# Mutating a minibinder against a cubilin CUB domain

The starting design was a 91-residue minibinder that laid its second and third helices across strands and loops of a CUB domain from the Drosophila melanogaster cubilin homolog.

Target: CGQTIIVDETMFDYIQMSRQAARNESCLWVFQAVEPNKRIIFTPTHVKLREDANQQYPTEGDCLNVGVKIYEGTEPQGTPRLKFCRSHPPALISNGQALTVSVPLQLVEEFQGHYMTM

Starting design: NDIVIPDVKNPTVRQVTAVIRKANRAIRRYQNDPRPIVRALARAVAKRRDRLIRYRRQLRETSGRERRIARRKARDTRRMVFFIIGVIKTQ

Folding the sequences together gives this model.
Amino acid sequence: CGQTIIVDETMFDYIQMSRQAARNESCLWVFQAVEPNKRIIFTPTHVKLREDANQQYPTEGDCLNVGVKIYEGTEPQGTPRLKFCRSHPPALISNGQALTVSVPLQLVEEFQGHYMTM
Amino acid sequence: NDIVIPDVKNPTVRQVTAVIRKANRAIRRYQNDPRPIVRALARAVAKRRDRLIRYRRQLRETSGRERRIARRKARDTRRMVFFIIGVIKTQ
């Protein structure tokens, strides 16, 4: 689940996570600009936790470290640029050519967002 | 705090002109902003504004299939302008 998307300057589109059973892994969406001097804008627009996750993690603070993470670059490694689980932040703009969005299937039931280059 | 992206499926020349004017105002306001990311976003608006000027000319000067393609490109580019301006405002 998830995919690598090569983003050219004409694209303004969205991702939507496919319906899936909960499991101990993450869907990875990698957005990579075609041109080396371009950056990615990603805007999450919808996040919904599974019911058992809602009960286990009553507040944002409870699930922040186990929720959605957005990383600079093409790998989900190091310190994420953003973390969230219940409320989505505004847009994130990559420092370089790529962003990686990690969506944990154990907690997240629905996820959507928009992307483009700049 | 969602970014609002107004959409018109078949923008007229007048509607494209209105967005070009909006883009020009945003460029003037933000091109010299002290924050580097805001200046970069203003440049991104400028590129889309330049495309809209070309697509507007095509809407005026072509017909049939060529005009339909220009209309689709104008619609998408107009949406991008609104989106980028919205992103600037969240900075």

On helix 3, Met80, Phe83 and Ile84 gathered around target Met116, the first two also reaching Phe12. On helix 2, Ile37 and Leu41 rested against target Ile93, while Arg51 formed a salt bridge with target Glu9.

All structures and binding changes here were predicted by computation, and none was measured. Each mutant was compared with the template, meaning the best design up to that point.

## F83R

Binder Phe83, on helix 3, sat among target Phe12, Ile41, Thr43 and Met116. Arginine there was computed to be highly unfavorable. The mutant could not be placed reliably on the target, probably because a charge is costly to bury in such a hydrophobic patch.

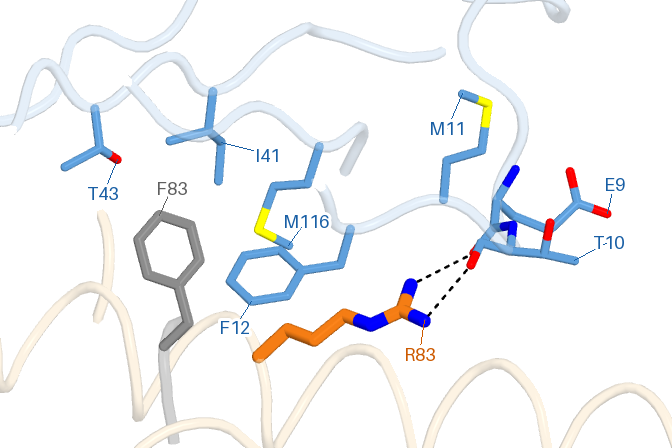
F83R, with the old side chain in gray, the new in orange, and target residues including Phe12, Ile41 and Met116 in blue. Dashes in these pictures mark polar contacts in a single prediction; only those that persist from model to model count as bonds in the text.

## D76N

Asp76, on binder helix 3, had no lasting contact with the target. With asparagine, the modelled interaction got stronger, and this mutant became the template. Asn76 hydrogen-bonded to the backbone of target Thr10, plausibly because an amide can donate a hydrogen bond where a carboxylate cannot. Elsewhere, binder Asp2 gained a hydrogen bond to target His88, and binder Arg51 stopped packing against target Glu9.

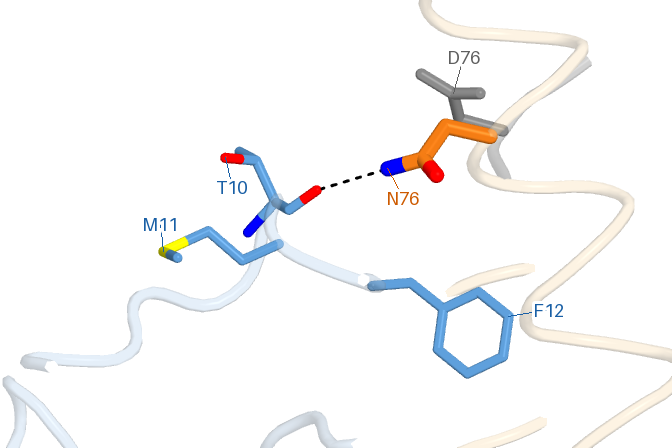
D76N beside target Thr10, Met11 and Phe12.

## F83D

Aspartate replaced binder Phe83, the ring lying against target Phe12, Ile41, Thr43 and Met116. The modelled interaction got far weaker. No dependable binding arrangement emerged, suggesting that this patch tolerated a negative charge no better than a positive one.

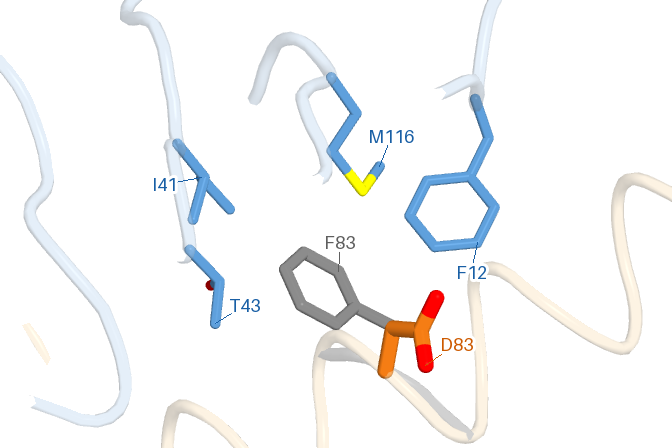
F83D overlaid on the template's pose, with target Phe12, Ile41, Thr43 and Met116.

## L41K/N76H

Binder Leu41, on helix 2, touched target Ile93 and Met118, while binder Asn76 bonded to the backbone of target Thr10. Lysine and histidine together were computed to be very unfavorable, leaving the binder's placement uncertain. A charge between two hydrophobic side chains was a plausible cause, but neither mutation was tested alone.

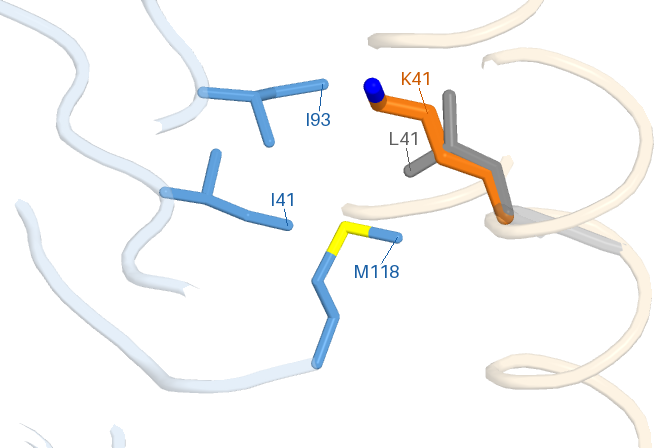
L41K overlaid on the template's pose, with target Ile41, Ile93 and Met118.

## N76Y

Tyrosine took the place of binder Asn76, the hydrogen-bond partner of target Thr10. The modelled interaction weakened. Tyr76 instead leaned on target Phe12 and bonded to its backbone. Binder Asn1 gained a bond to the target backbone at His88, while binder Arg51 lost one at Glu9. The larger side chain may have fitted this target loop less well.

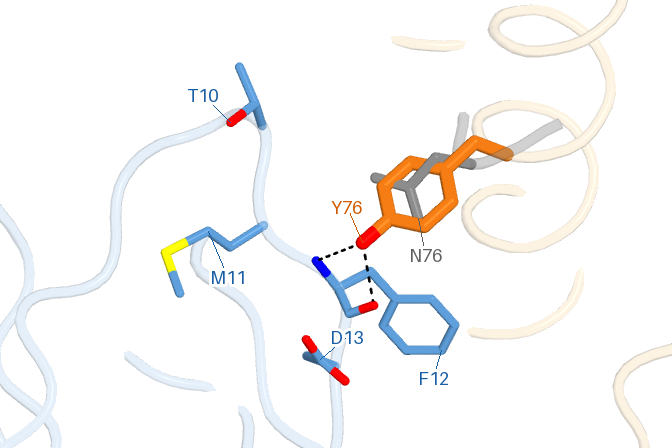
N76Y near target Thr10, Met11, Phe12 and Asp13.

## A44V/F83S

Ala44, on binder helix 2, only grazed target Met118, whereas binder Phe83 covered the hydrophobic patch. The valine and serine pair was computed to be strongly unfavorable. Val44 packed against Met118, but Ser83 kept only target Phe12, and the binder shifted, its Leu41 leaving target Ile93 and Met118 for target Ile41. Losing the ring probably contributed, although the two effects were not separated.

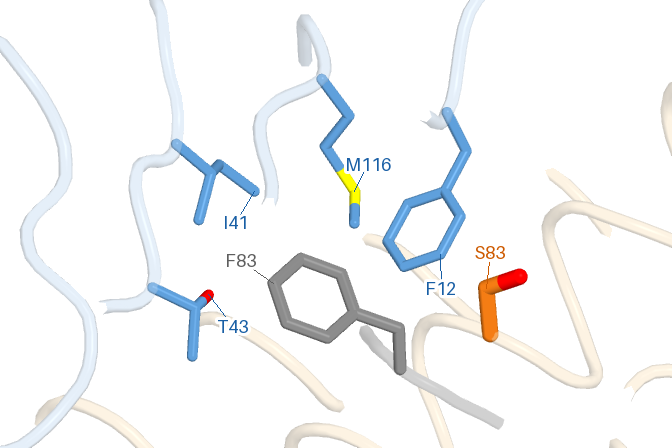
F83S facing target Phe12, Ile41, Thr43 and Met116.

## I37E

Binder Ile37, on helix 2, lay against target Ile93. Glutamate left the modelled interaction essentially unchanged, so the template kept isoleucine. Glu37 formed a salt bridge with target Arg39, which perhaps just repaid the lost hydrophobic contact.

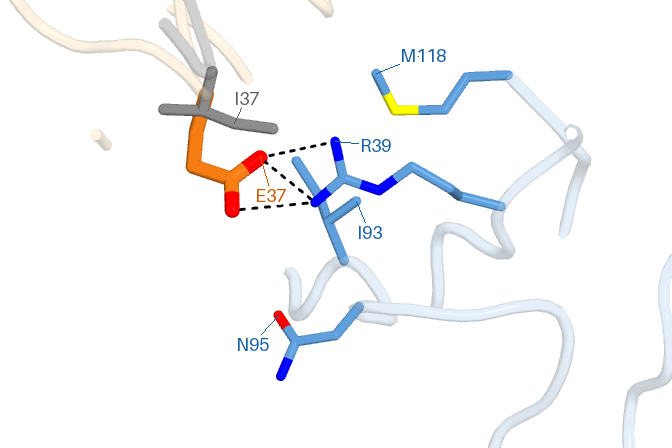
I37E with target Arg39, Ile93, Asn95 and Met118.

## A44L/F83I

Leucine replaced binder Ala44, at the edge of target Met118, and isoleucine replaced binder Phe83 on the hydrophobic patch. A much weaker modelled interaction resulted, with no well-defined pose. Branched isoleucine may have been a poor substitute for a flat ring, or leucine may have crowded Met118.

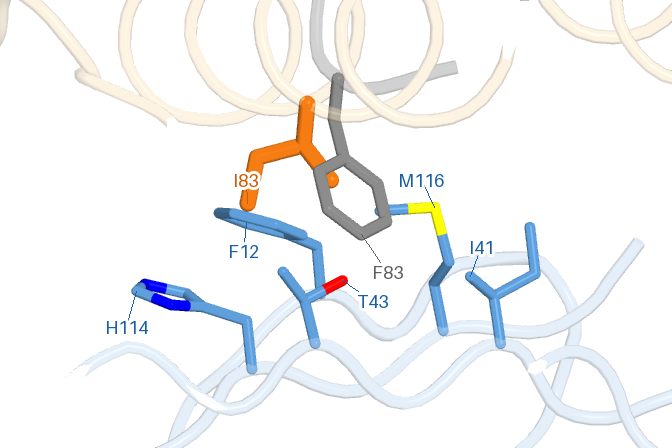
F83I amid target Phe12, Ile41, Thr43, His114 and Met116.

## I37Y

Binder Ile37, in contact with target Ile93, became tyrosine. This mutation was computed to be unfavorable. Tyr37 merely brushed target Arg39 and Met118, apparently giving up the Ile93 packing for little in return.

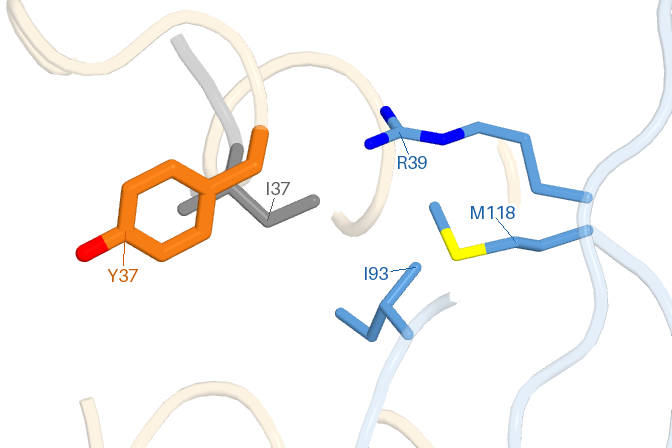
I37Y near target Arg39, Ile93 and Met118.

## A40E

Ala40, on binder helix 2, made only glancing contact with target Met118. Glutamate was computed to be favorable and joined D76N in the template. Glu40 lay along target Arg39 and Met118 and formed a salt bridge with the arginine, while binder Arg51 regained its packing against target Glu9. The likely advantage over I37E was that this charge pair cost no hydrophobic contact.

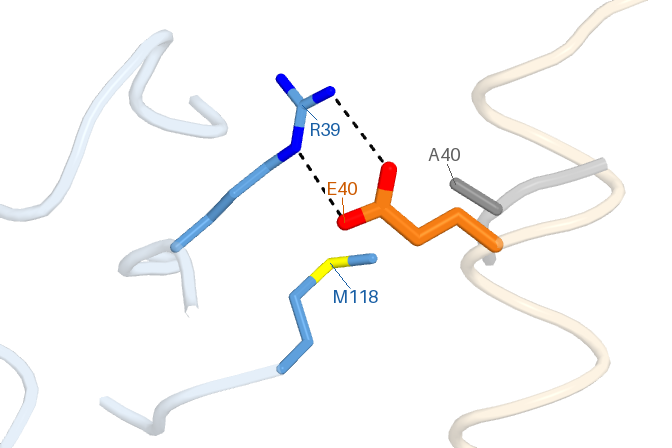
A40E beside target Arg39 and Met118.

## R48K

Arg48, on binder helix 2, hydrogen-bonded to the target backbone at Glu9 and Thr117. With lysine, the modelled interaction got far weaker. Lys48 kept only the Glu9 bond. Binder Lys47 lost a salt bridge to target Glu9, and binder Arg79 a bond to the target Phe12 backbone, though binder Val87 gained contact with target Ile93. These changes did not readily explain so large a drop.

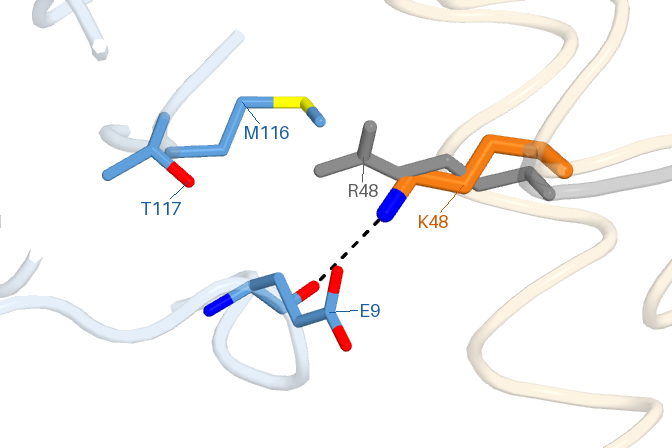
R48K with target Glu9, Met116 and Thr117.

## I84L/T90Q

On binder helix 3, Ile84 touched target Met116, and Thr90 had no persistent partner in this template. With leucine and glutamine, the modelled interaction got stronger, and both were carried forward. Leu84 stayed on Met116, while Gln90 packed against target Pro90 and hydrogen-bonded to the backbone of target Ala91. Glutamine's longer reach, leucine's better fit to a helix, or both could have been responsible.

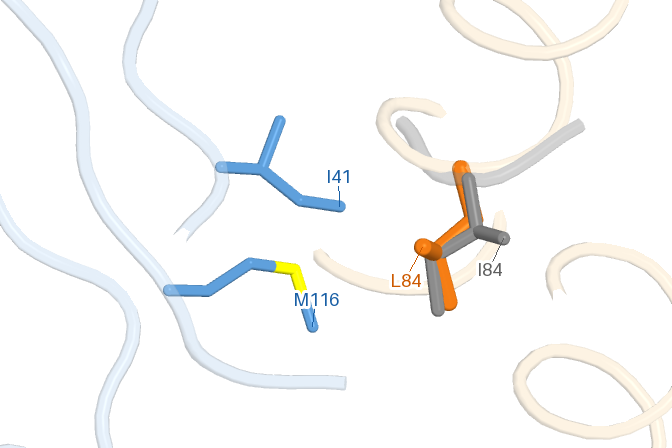
I84L next to target Ile41 and Met116.

## L84Y

Binder Leu84, resting on target Met116, was changed to tyrosine, which was computed to be unfavorable. Tyr84 contacted target Ile41 and Met116 and bonded to the backbone of target Thr117. However, binder Arg48 and Arg79 lost their bonds to target Thr117 and Phe12, respectively, and binder Leu41 left target Ile93. The bulky ring seemed to gain its contacts at the expense of others.

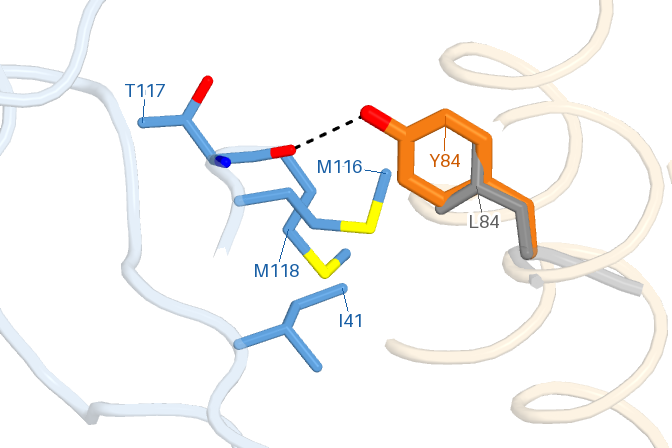
L84Y among target Ile41, Met116, Thr117 and Met118.

## I37Y/N76L

Binder Ile37 now touched target Arg39 as well as Ile93, and binder Asn76 still bonded to target Thr10. Tyrosine and leucine made the modelled interaction weaker. Tyr37 found no stable partner, and Leu76, whose side chain cannot hydrogen-bond, settled against target Phe12. Binder Arg48, Arg51 and Arg79 also lost contacts along that loop. I37Y had been unfavorable alone, so leucine's share was unclear.

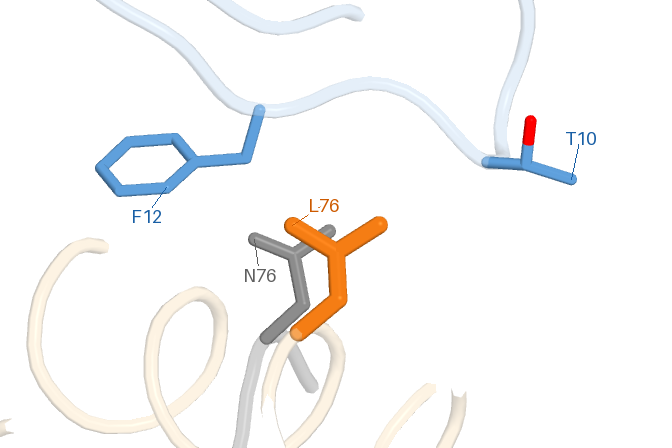
N76L beside target Thr10 and Phe12.

## R48V

Valine replaced binder Arg48, which bridged the target backbone at Glu9 and Thr117. The mutation was computed to be about neutral and was not kept. Val48 only skimmed target Met116, and binder Lys47 lost its salt bridge to target Glu9. Arginine's hydrogen bonds thus appeared dispensable, leaving the lysine result unexplained.

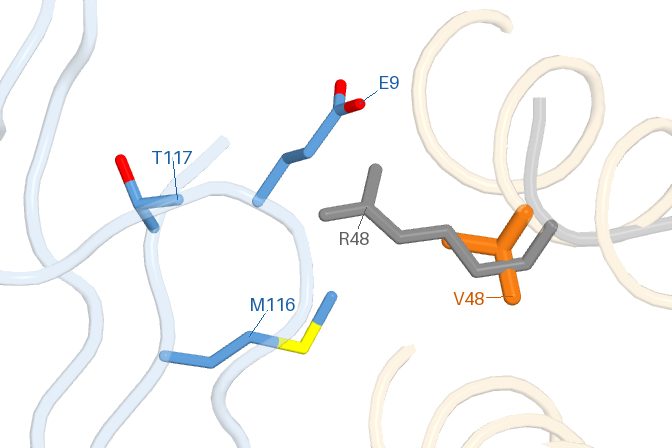
R48V near target Glu9, Met116 and Thr117.

## N1G

Asn1, in the binder's N-terminal loop, rested against target Pro90. With glycine, the modelled interaction stayed much the same, and the template stood. Gly1 made no consistent contact, suggesting that packing at this chain end contributed little.

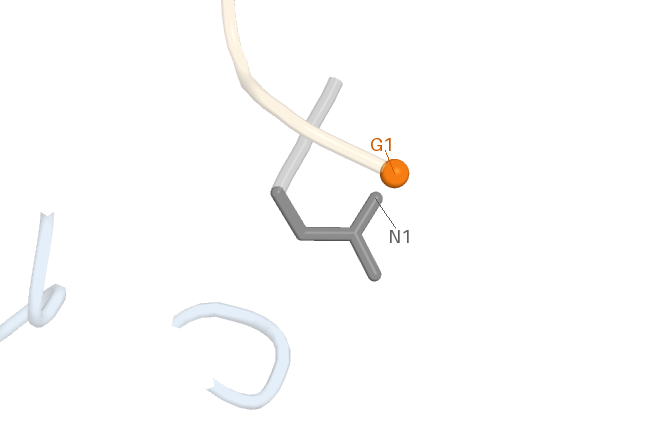
N1G, with the template overlaid on the mutant's pose and no target residue near enough to draw.

## R48H

Binder Arg48, with its bonds to the backbone of target Glu9 and Thr117, became histidine. The modelled interaction hardly changed, and arginine was retained. His48 packed against target Met116, possibly offsetting whatever the hydrogen bonds had supplied.

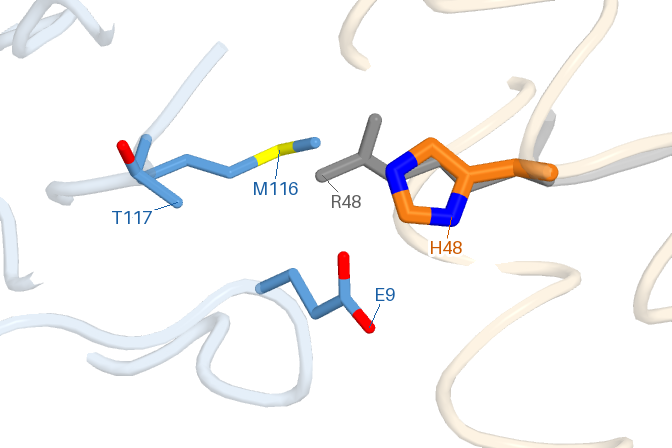
R48H alongside target Glu9, Met116 and Thr117.

## I37R

Arginine replaced binder Ile37 next to target Arg39 and Ile93, and was computed to be unfavorable. Arg37 preserved the Ile93 contact but brought its positive charge close to Arg39, making repulsion the likely cost.

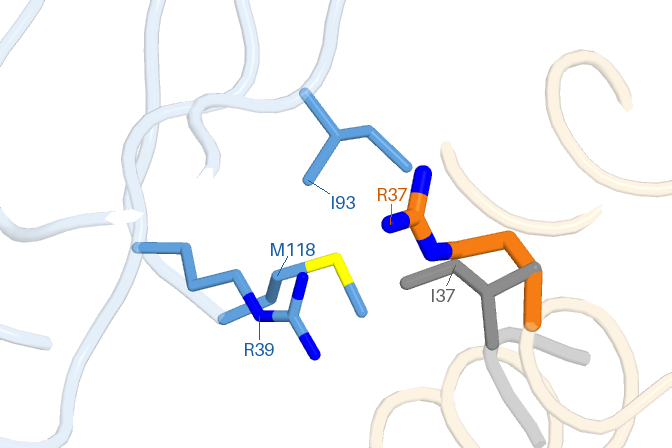
I37R with target Arg39, Ile93 and Met118.

## N1S

Binder Asn1, the neighbor of target Pro90, became serine. The change was computed to be roughly neutral and was not adopted. Like glycine, serine let go of Pro90 at no evident cost.

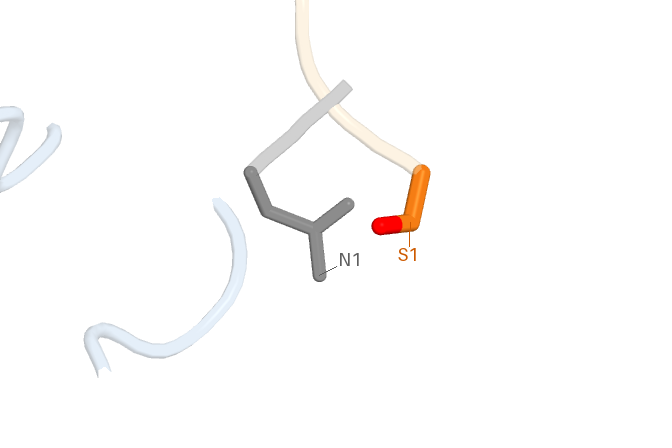
N1S, with the template superimposed on the mutant's pose and no target residue close enough to show.

## The final design

The best design carried A40E/D76N/I84L/T90Q. Its modelled interaction was far stronger than that of the starting design, and its interface was predicted with confidence.

Final design: NDIVIPDVKNPTVRQVTAVIRKANRAIRRYQNDPRPIVRELARAVAKRRDRLIRYRRQLRETSGRERRIARRKARNTRRMVFFLIGVIKQQ

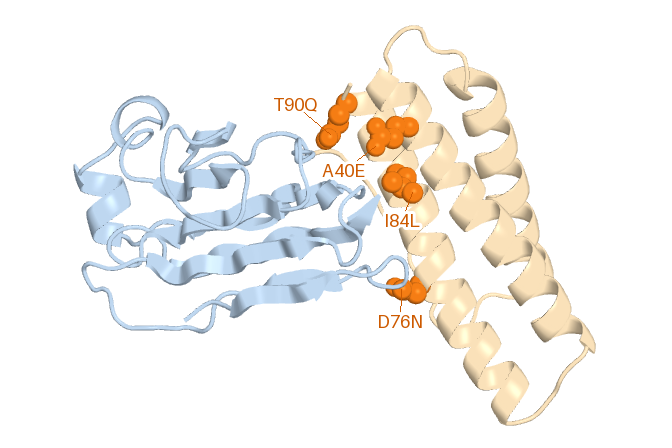
The final complex, with the target in pale blue, the binder in pale orange, and side chains that differ from the start as orange spheres.

## What this target wants from a binder

The predictions favored a hydrophobic center, with binder Phe83 covering target Phe12, Ile41, Thr43 and Met116, flanked by binder Met80 and an aliphatic residue at 84. Binder Leu41 extended this surface onto target Ile93 and Met118. Every mutant lacking Phe83 or Leu41 fared far worse, although only the charged replacements at 83 were tested alone.

Around that center, they favored polar binder residues with a partner in reach: glutamate at 40 for target Arg39, asparagine at 76 for the target Thr10 backbone and, in combination with Leu84, glutamine at 90 for the target Ala91 backbone. Binder position 37 accepted isoleucine or glutamate, 48 accepted arginine, valine or histidine, and position 1 mattered little.

They disfavored charge at binder position 83, tyrosine at 37, 76 or 84, arginine at 37 beside target Arg39 and, for no clear reason, lysine at 48.